Scientist: The target is an ABM domain-containing protein from Clostridium, possibly just one domain of it. The binder is an antibody Fv.

Target sequence: MVSLIAKITAIPGKETQLMEAITNLTKITREETGCITYIPHVSVENTAEIIIFEQYVDEAALQYHASSPHFNAVFAERSGELLSKPIEVTMLKEF

Starting design: VH: QVQLQESGAELMKPGASVKLSCKTSGYTKKGLIIEWLKQRPGHGLEWVGEIDTKYGFIKYNEKFKGRATFTADTSSNMAYMQLSSLTTEDSAIYYCARKAANAGGAPVYWGQGTSVTVSS VL: DIVMTQSPSSLSVSAGEKVTLSCKSSQSLKFKYSDRDALAWYQQKPGQAPKLLIYGASTRYSGVPDRFTGSGSGTDFTLTISSVQAEDLAVYYCQNTQYGTPTFGAGTKLELK

Predicted starting complex, target first:
């Protein structure tokens, strides 16, 4: 099992559009056979910050997600439109 | 039991358009990521593009953009590729293939291929 | 587009020999969040569709015999067949599996003497 968090930071004024894009991405990502958990959160202290808690069955499933058209429609094709900086990923280990 | 069944061979004239089909067997309510690939003798395999059959995300290889058009019908488990303005360079075997999560997004399931011959 | 260069273009060997096929990419294929590169190997026998052998540069797909080994990273990859058998007569392709335009090498044709 692969666990991670992804921090996505909106361009000022694009918070709603980013949240809409992530909502759609979440729906599609949860249909991936290798996706176990995909839960987006918005920071209560900063509405430009979204943190997604993610779990995949293995590294291949994560690689499938990262190369998917639905992921890249946001993070490759629309990153300049929506994000103030690159997606920040922290890999996690369960204890 | 996952199978992709492609349409039959096509004999075409230059300038025409062709529409190829790819039917998936087996049950699925989920979208599939279907890739289209071209194989000419001496040129190997060339990716034409991909479509998500449920959500309609499409990516074309720039070489085919403007000539290739992907569509899908999830209710009939069909994906289609239309290729317009055919030339003899389009004579090839065309495959549909399906990405798999257990293979890191590599296409695992392939159709049998559709032969397209374009001759003047 | 990432250019995939395979060598040799063809190879003739005796059954039981070890063969090594080369694949080089014009850009790194490293996947940032794992040890696995975005590189796949396929076998295509005459009249058949390609069959996946290796993904992630080094992981054998289910049902692929142990004699097939993928190795390498970054821009330099190899497929090794430790003891070639008659059924291994085919063309072998490498493919970059990164998002964007996935590209294939031109293939290496393996023939048995």
């Amino acid at each position: 099992m692969v666990s991670l968090i992804a921090k996505i930071t909106a361009i000022p004024g694009k918070e709603t559009q980013l949240m809409e894009a992530i909502t759609n991405l979440t729906k599609i990502t949860r249909e991936e056979t290798g996706c176990i958990t995909y839960i987006p959160h918005v920071s209560v202290e900063n509405t430009a910050e979204i943190i997604i808690f993610e779990q995949y069955v293995d590294e291949a499933a994560l690689q499938y997600h990262a190369s998917s058209p639905h992921f890249n429609a946001v993070f490759a094709e629309r990153s300049g439109e929506l994000l103030s900086k690159p997606i920040e990923v922290t890999m996690l280990k369960e204890f | 039991q996952v199978q992709l069944q492609e349409s039959g061979a096509e004999l075409m004239k230059p300038g025409a358009s062709v529409k190829l089909s790819c039917k998936t067997s087996g049950y699925t309510k989920k979208g599939l990521i279907i890739e289209w690939l071209k194989q000419r003798p001496g040129h190997g395999l060339e990716w034409v593009g991909e479509i998500d059959t449920k959500y309609g995300f499409i990516k074309y290889n720039e070489k085919f953009k403007g000539r290739a058009t992907f569509t899908a019908d999830t209710s009939s488990n069909m994906a289609y590729m239309q290729l317009s303005s055919l030339t003899t360079e389009d004579s090839a075997i065309y495959y549909c293939a399906r990405k798999a999560a257990n293979a890191g997004g590599a296409p695992v399931y392939w159709g049998q291929g559709t032969s397209v011959t374009v001759s003047s | 587009d990432i250019v995939m260069t395979q060598s040799p273009s063809s190879l003739s060997v005796s059954a039981g020999e070890k063969v090594t096929l080369s694949c080089k990419s014009s850009q790194s294929l490293k996947f940032k969040y794992s040890d696995r590169d975005a590189l796949a190997w396929y076998q295509q026998k005459p009249g058949q569709a390609p069959k996946l052998l290796i993904y992630g540069a080094s992981t054998r797909y289910s049902g692929v015999p142990d004699r097939f080994t993928g190795s390498g990273s970054g821009t330099d990859f190899t497929l090794t067949i430790s003891s070639v058998q008659a059924e291994d007569l085919a063309v072998y392709y490498c493919q970059n599996t990164q998002y964007g335009t996935p590209t294939f090498g031109a293939g290496t044709k393996l023939e048995l003497k």

Where does it sit?

Colleague: On a mostly helical surface, spanning roughly N24 to G34 and D58 to E77, plus a strand bearing V89 and M91. Residues marked heavy or light are the antibody's, numbered sequentially along each chain; all others are the target's. Every structure and binding outcome here is computed, not measured.

Scientist: The first round pairs heavy G104M with light S34H. The CDR-H3 glycine lightly touches A60, Q63, Y64 and S67, and the CDR-L1 serine rests against E59.

Colleague: That is expected to reduce affinity sharply, so the start remains the working design. No reliable pose emerges. Either larger side chain might crowd the interface.

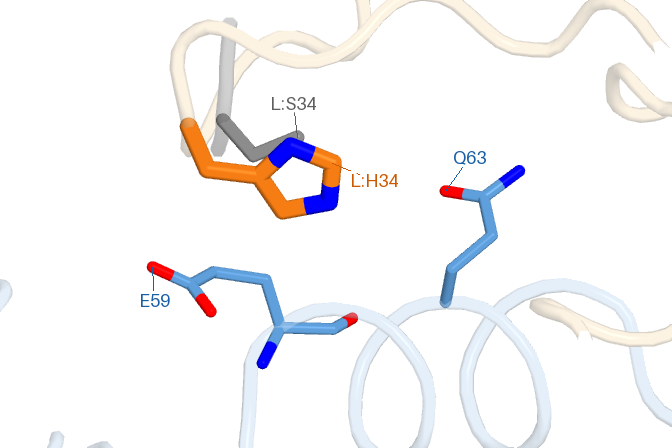
Light S34H near E59 and Q63, with the old side chain gray, the new one orange and target residues blue. In every panel, a dashed line is a polar contact in that particular model; the description keeps to bonds found in a majority of the models.

Scientist: What about heavy E50M with light Y33A? The glutamate grazes P69, while the tyrosine covers V89 and M91.

Colleague: They are expected to reduce affinity. Methionine packs against P69, but alanine keeps only M91, and light Y99 loses its hydrogen bond to E77. The hydrophobic strand probably needs more cover than a methyl gives.

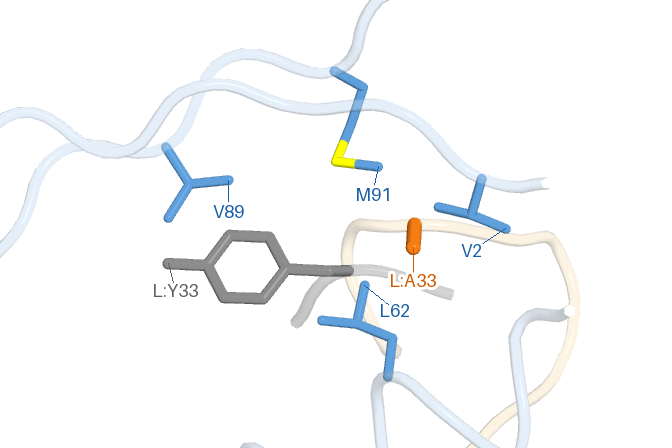
Light Y33A beside L62, V89 and M91.

Scientist: Next come heavy Y55H, N102E and G105P. The CDR-H2 tyrosine contacts I28 and hydrogen-bonds to E31; the asparagine skims A60, and the glycine Y64 and S67.

Colleague: Predicted affinity is essentially unchanged, and the working design stays. Histidine preserves the I28 contact and the hydrogen bond, which may explain the tolerance. Glutamate remains peripheral, and proline meets Q63.

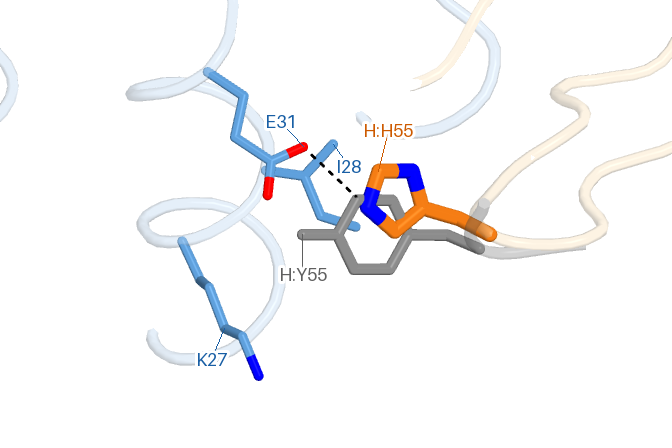
Heavy Y55H with K27, I28 and E31.

Scientist: And heavy K99I with heavy G104Y? Both original residues brush Y64 and S67, the glycine also A60 and Q63.

Colleague: The pair is expected to reduce affinity greatly, and no dependable pose is found. Both variants enlarging heavy G104 suggest limited room, though neither isolates it.

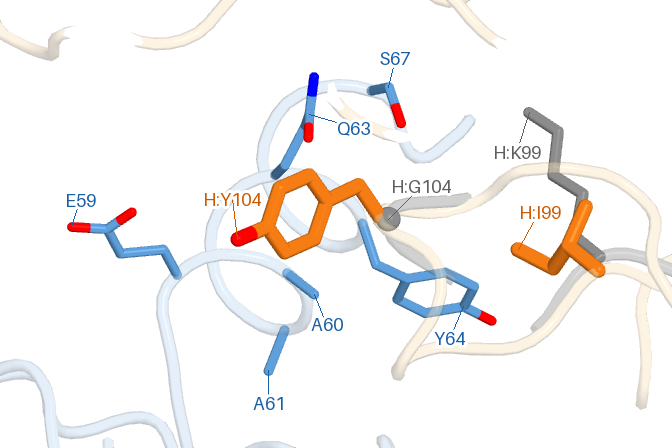
Heavy G104Y and K99I, overlaid on the earlier pose, near A60, Q63, Y64 and S67.

Scientist: Take heavy A100S and light Y99W. The alanine just reaches Y64. The CDR-L3 tyrosine lies against S67, N72 and A76 and hydrogen-bonds to E77.

Colleague: This round is expected to enhance affinity, and both mutations enter the working design. Serine still only grazes Y64. Tryptophan gives up the hydrogen bond but packs against all four residues, so its broader ring may suit this helical surface.

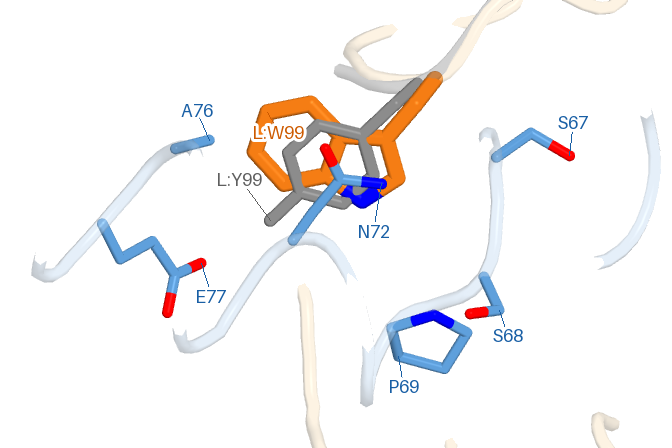
Light Y99W among S67, N72, A76 and E77.

Scientist: How about heavy I33A with light D35N and Y55I? The CDR-H1 isoleucine sits on Y64 and P69. The aspartate faintly touches E59, and the framework tyrosine A60.

Colleague: We would expect them to reduce affinity. Alanine retains P69 but loses Y64, plausibly leaving a hydrophobic gap. Asparagine has no consistent contact, and the new isoleucine remains marginal.

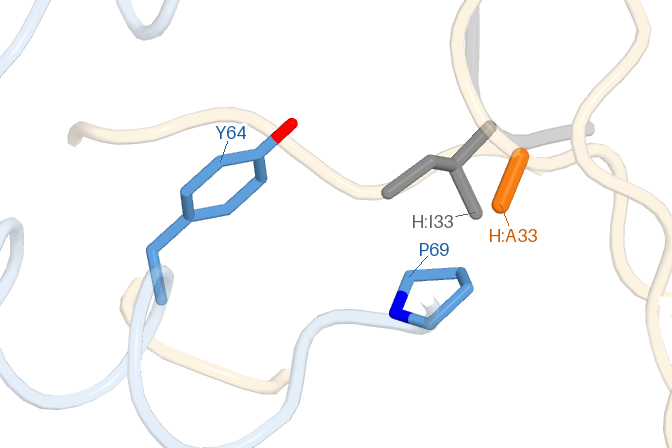
Heavy I33A facing Y64 and P69.

Scientist: Now heavy D52E with light R36M and A38N. The aspartate has no stable contact. The arginine, initially salt-bridged to E59, now only skirts E59 and Q63, and the alanine grazes Q63.

Colleague: Together they are expected to enhance affinity, so all three are kept. Methionine packs against E59 and A60, with a backbone hydrogen bond to Q63. Asparagine also hydrogen-bonds to Q63, while glutamate just reaches P69 and H70. Closer fit around Q63 may matter more than charge pairing, though the credit is shared.

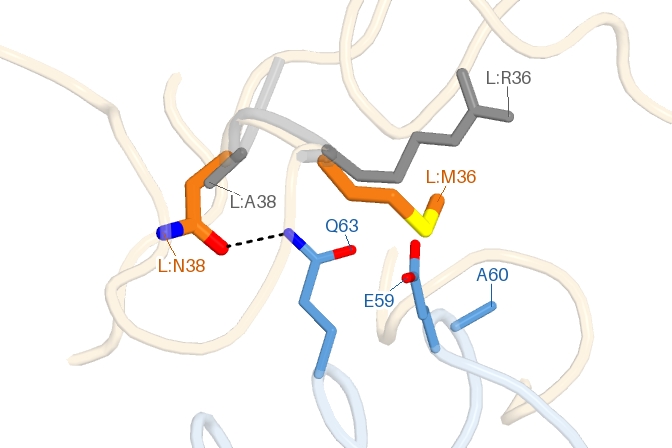
Light R36M and A38N around E59, A60 and Q63.

Scientist: What of heavy S100A with light Y33G? The serine skims Y64, and the tyrosine currently rests on V89.

Colleague: This combination is expected to reduce affinity. Alanine skims Y64 as before, but glycine leaves V89 and hardly reaches E59 or M91. Losing the ring again seems the likelier cause.

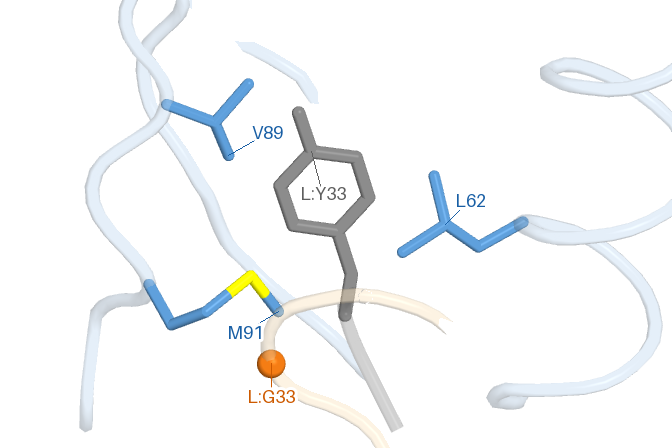
Light Y33G near L62, V89 and M91.

Scientist: Consider heavy N102D and G104R with light D35R. The old residues make only glancing contacts: asparagine with A60, glycine with the A60 to S67 stretch, aspartate with E59.

Colleague: They are expected to reduce affinity substantially. Heavy R104 packs against A60 and Q63, but light M36 loses its packing on E59 and A60. Heavy D102 has no steady partner, and light R35 barely meets E59. Bulk at heavy 104 may be displacing neighbours.

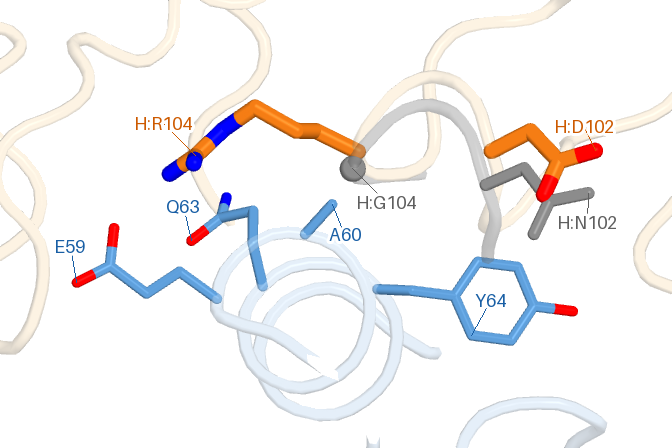
Heavy G104R and N102D near E59, A60, Q63 and Y64.

Scientist: Then there are heavy E50R and F57M with light N38V. The glutamate now packs against P69, the CDR-H2 phenylalanine spans I28, P69, H70 and A73, and the asparagine hydrogen-bonds to Q63.

Colleague: The set is expected to reduce affinity. Arginine scarcely touches P69, methionine keeps only P69 and H70, and valine contacts Q63 but cannot replace the side-chain hydrogen bond. Any of these losses could contribute.

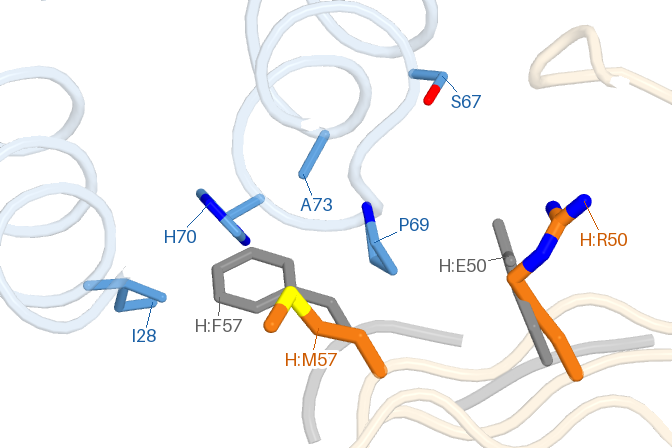
Heavy F57M and E50R with I28, P69, H70 and A73.

Scientist: Suppose we combine heavy F57E with light F31Q and Y33V. Heavy F57 has those same four partners, light F31 covers L62, Q63 and A66, and the tyrosine touches V89.

Colleague: Removing the three rings is expected to reduce affinity severely. Glutamate hydrogen-bonds to N24 but loses I28 and A73, while glutamine and valine make only faint contacts. One polar bond probably cannot repay so much hydrophobic packing.

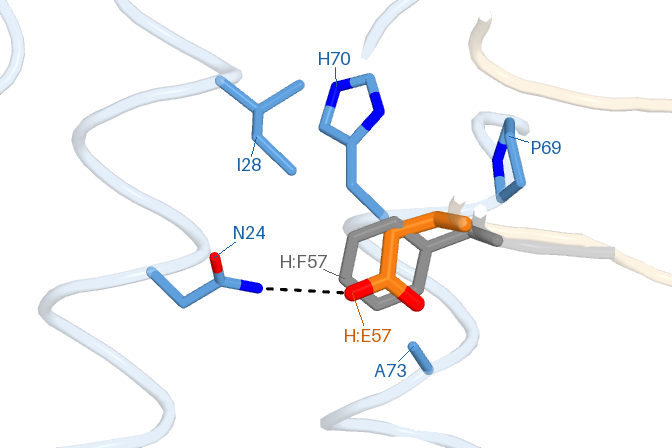
Heavy F57E among N24, I28, P69, H70 and A73.

Scientist: What happens with heavy Y55H plus light F31S and W99Y? The tyrosine contacts I28, the phenylalanine L62, Q63 and A66, and the tryptophan S67, N72, A76 and E77.

Colleague: Here the prediction is greatly reduced affinity. Histidine holds I28, and tyrosine regains the E77 hydrogen bond while losing S67. Serine merely brushes Q63. Since the other two residues appeared earlier without so steep a penalty, losing light F31 is my main suspect.

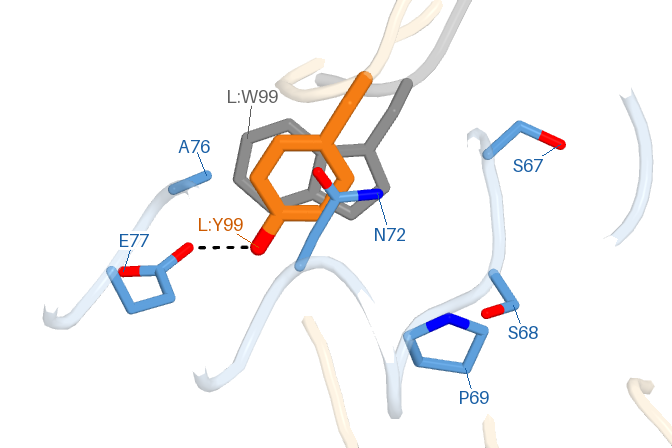
Light W99Y beside S67, N72, A76 and E77.

Scientist: How do heavy G31V, L32I and G105S fare? In CDR-H1, the glycine grazes E31 and the leucine has no regular partner. Heavy G105 skims Y64 and S67.

Colleague: They are expected to enhance affinity, and all join the working design. Valine packs against I28, E31, E32 and H70 and forms a backbone-to-backbone hydrogen bond with E31, apparently filling unused space. Isoleucine still has no partner, serine meets Q63, and heavy A101 gains a backbone hydrogen bond with A61. Either loop could supply the benefit.

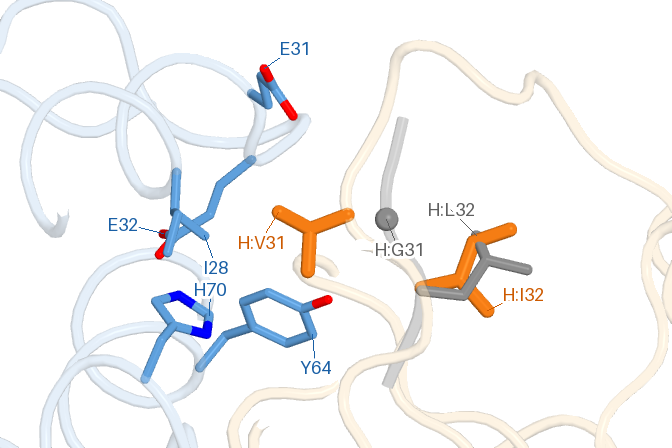
Heavy G31V and L32I near I28, E31, E32 and H70.

Scientist: And heavy K29P, A103P and S105G? The lysine lightly touches E31, the alanine A60, and the serine packs against Q63.

Colleague: These are expected to reduce affinity. Glycine gives up Q63, heavy P29 barely reaches T33, and heavy P103 has no lasting contact. Heavy V31 also loses its backbone bond, so the rigid prolines may distort the loops.

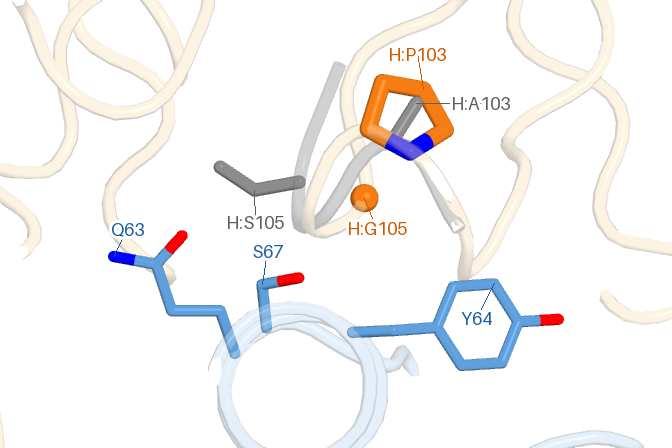
Heavy S105G and A103P near Q63, Y64 and S67.

Scientist: What about heavy K99Y with light W99Q? The lysine now lies on Y64 and hydrogen-bonds to the S67 backbone. The tryptophan covers S67, N72, A76 and E77.

Colleague: That pairing is expected to reduce affinity steeply. Tyrosine keeps Y64 but loses the hydrogen bond. Glutamine bonds to N72 yet leaves A76 and E77, probably too little surface to replace a ring.

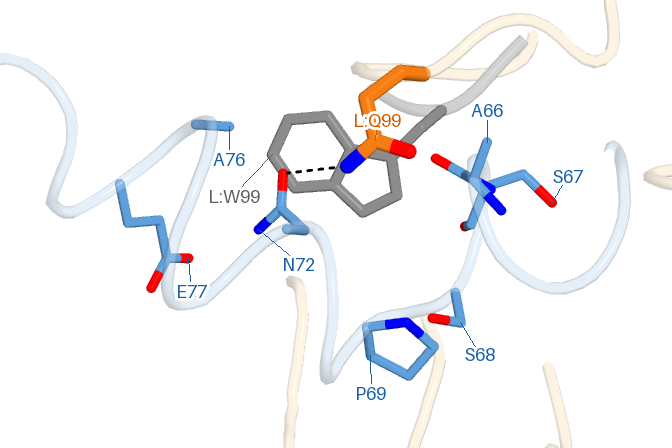
Light W99Q with S67, N72, A76 and E77.

Scientist: Take heavy K29Y and V31I with light S34L. The lysine grazes E31, the valine contacts I28, E31, E32 and H70, and the serine rests on E59.

Colleague: Affinity is expected to stay about level, so none is adopted. Tyrosine remains peripheral, and isoleucine keeps the backbone bond but loses H70. Leucine adds L62, while light M36 loses A60 and its Q63 bond. Gains and losses may cancel.

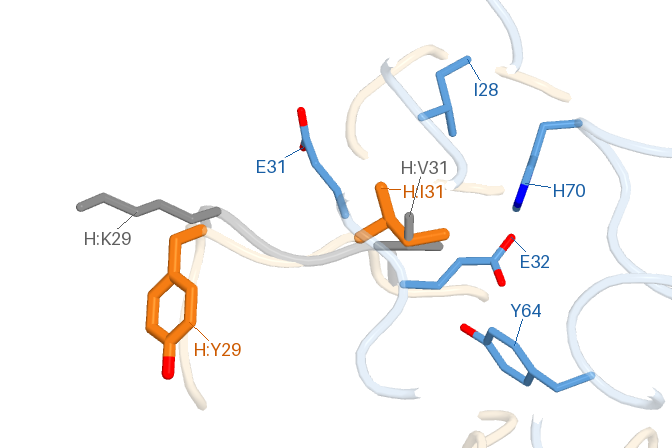
Heavy V31I and K29Y near I28, E31, E32 and H70.

Scientist: Which design comes out best?

Colleague: The one carrying heavy G31V, L32I, D52E, A100S and G105S with light R36M, A38N and Y99W. Its modelled interface is confident, and its predicted affinity far exceeds the start's.

Final design: VH: QVQLQESGAELMKPGASVKLSCKTSGYTKKVIIIEWLKQRPGHGLEWVGEIETKYGFIKYNEKFKGRATFTADTSSNMAYMQLSSLTTEDSAIYYCARKSANAGSAPVYWGQGTSVTVSS VL: DIVMTQSPSSLSVSAGEKVTLSCKSSQSLKFKYSDMDNLAWYQQKPGQAPKLLIYGASTRYSGVPDRFTGSGSGTDFTLTISSVQAEDLAVYYCQNTQWGTPTFGAGTKLELK

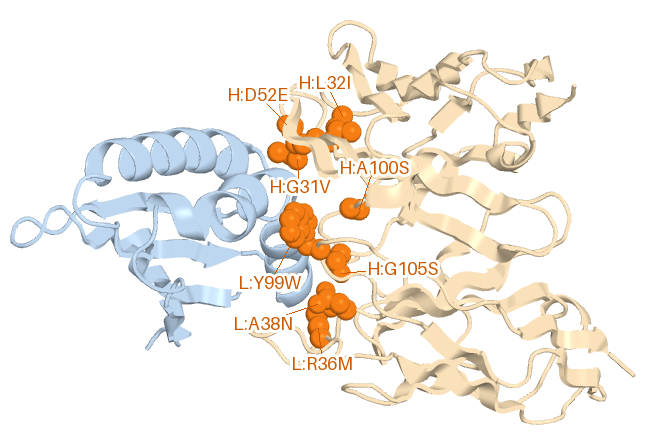
The final complex, with the target pale blue, the binder pale orange and side chains that differ from the start as orange spheres.

Scientist: So what does this target want?

Colleague: The predictions favor aromatic cover: heavy F57 across I28, P69, H70 and A73, light F31 over L62 to A66, light Y33 on V89, and light W99 from S67 to E77. Branched hydrophobic side chains suit heavy 31, beside I28, and heavy 33, on Y64 and P69. Light M36 fits against E59 and A60.

They also favor well-placed polar partners: light N38 for Q63, heavy K99 for the S67 backbone, and heavy K54 and Y55 for E31. Because mutations came in groups, individual assignments remain inferences. The pattern argues against enlarging heavy G104, adding prolines at heavy 29 and 103 together, or trading the contact rings for small or nonaromatic polar side chains.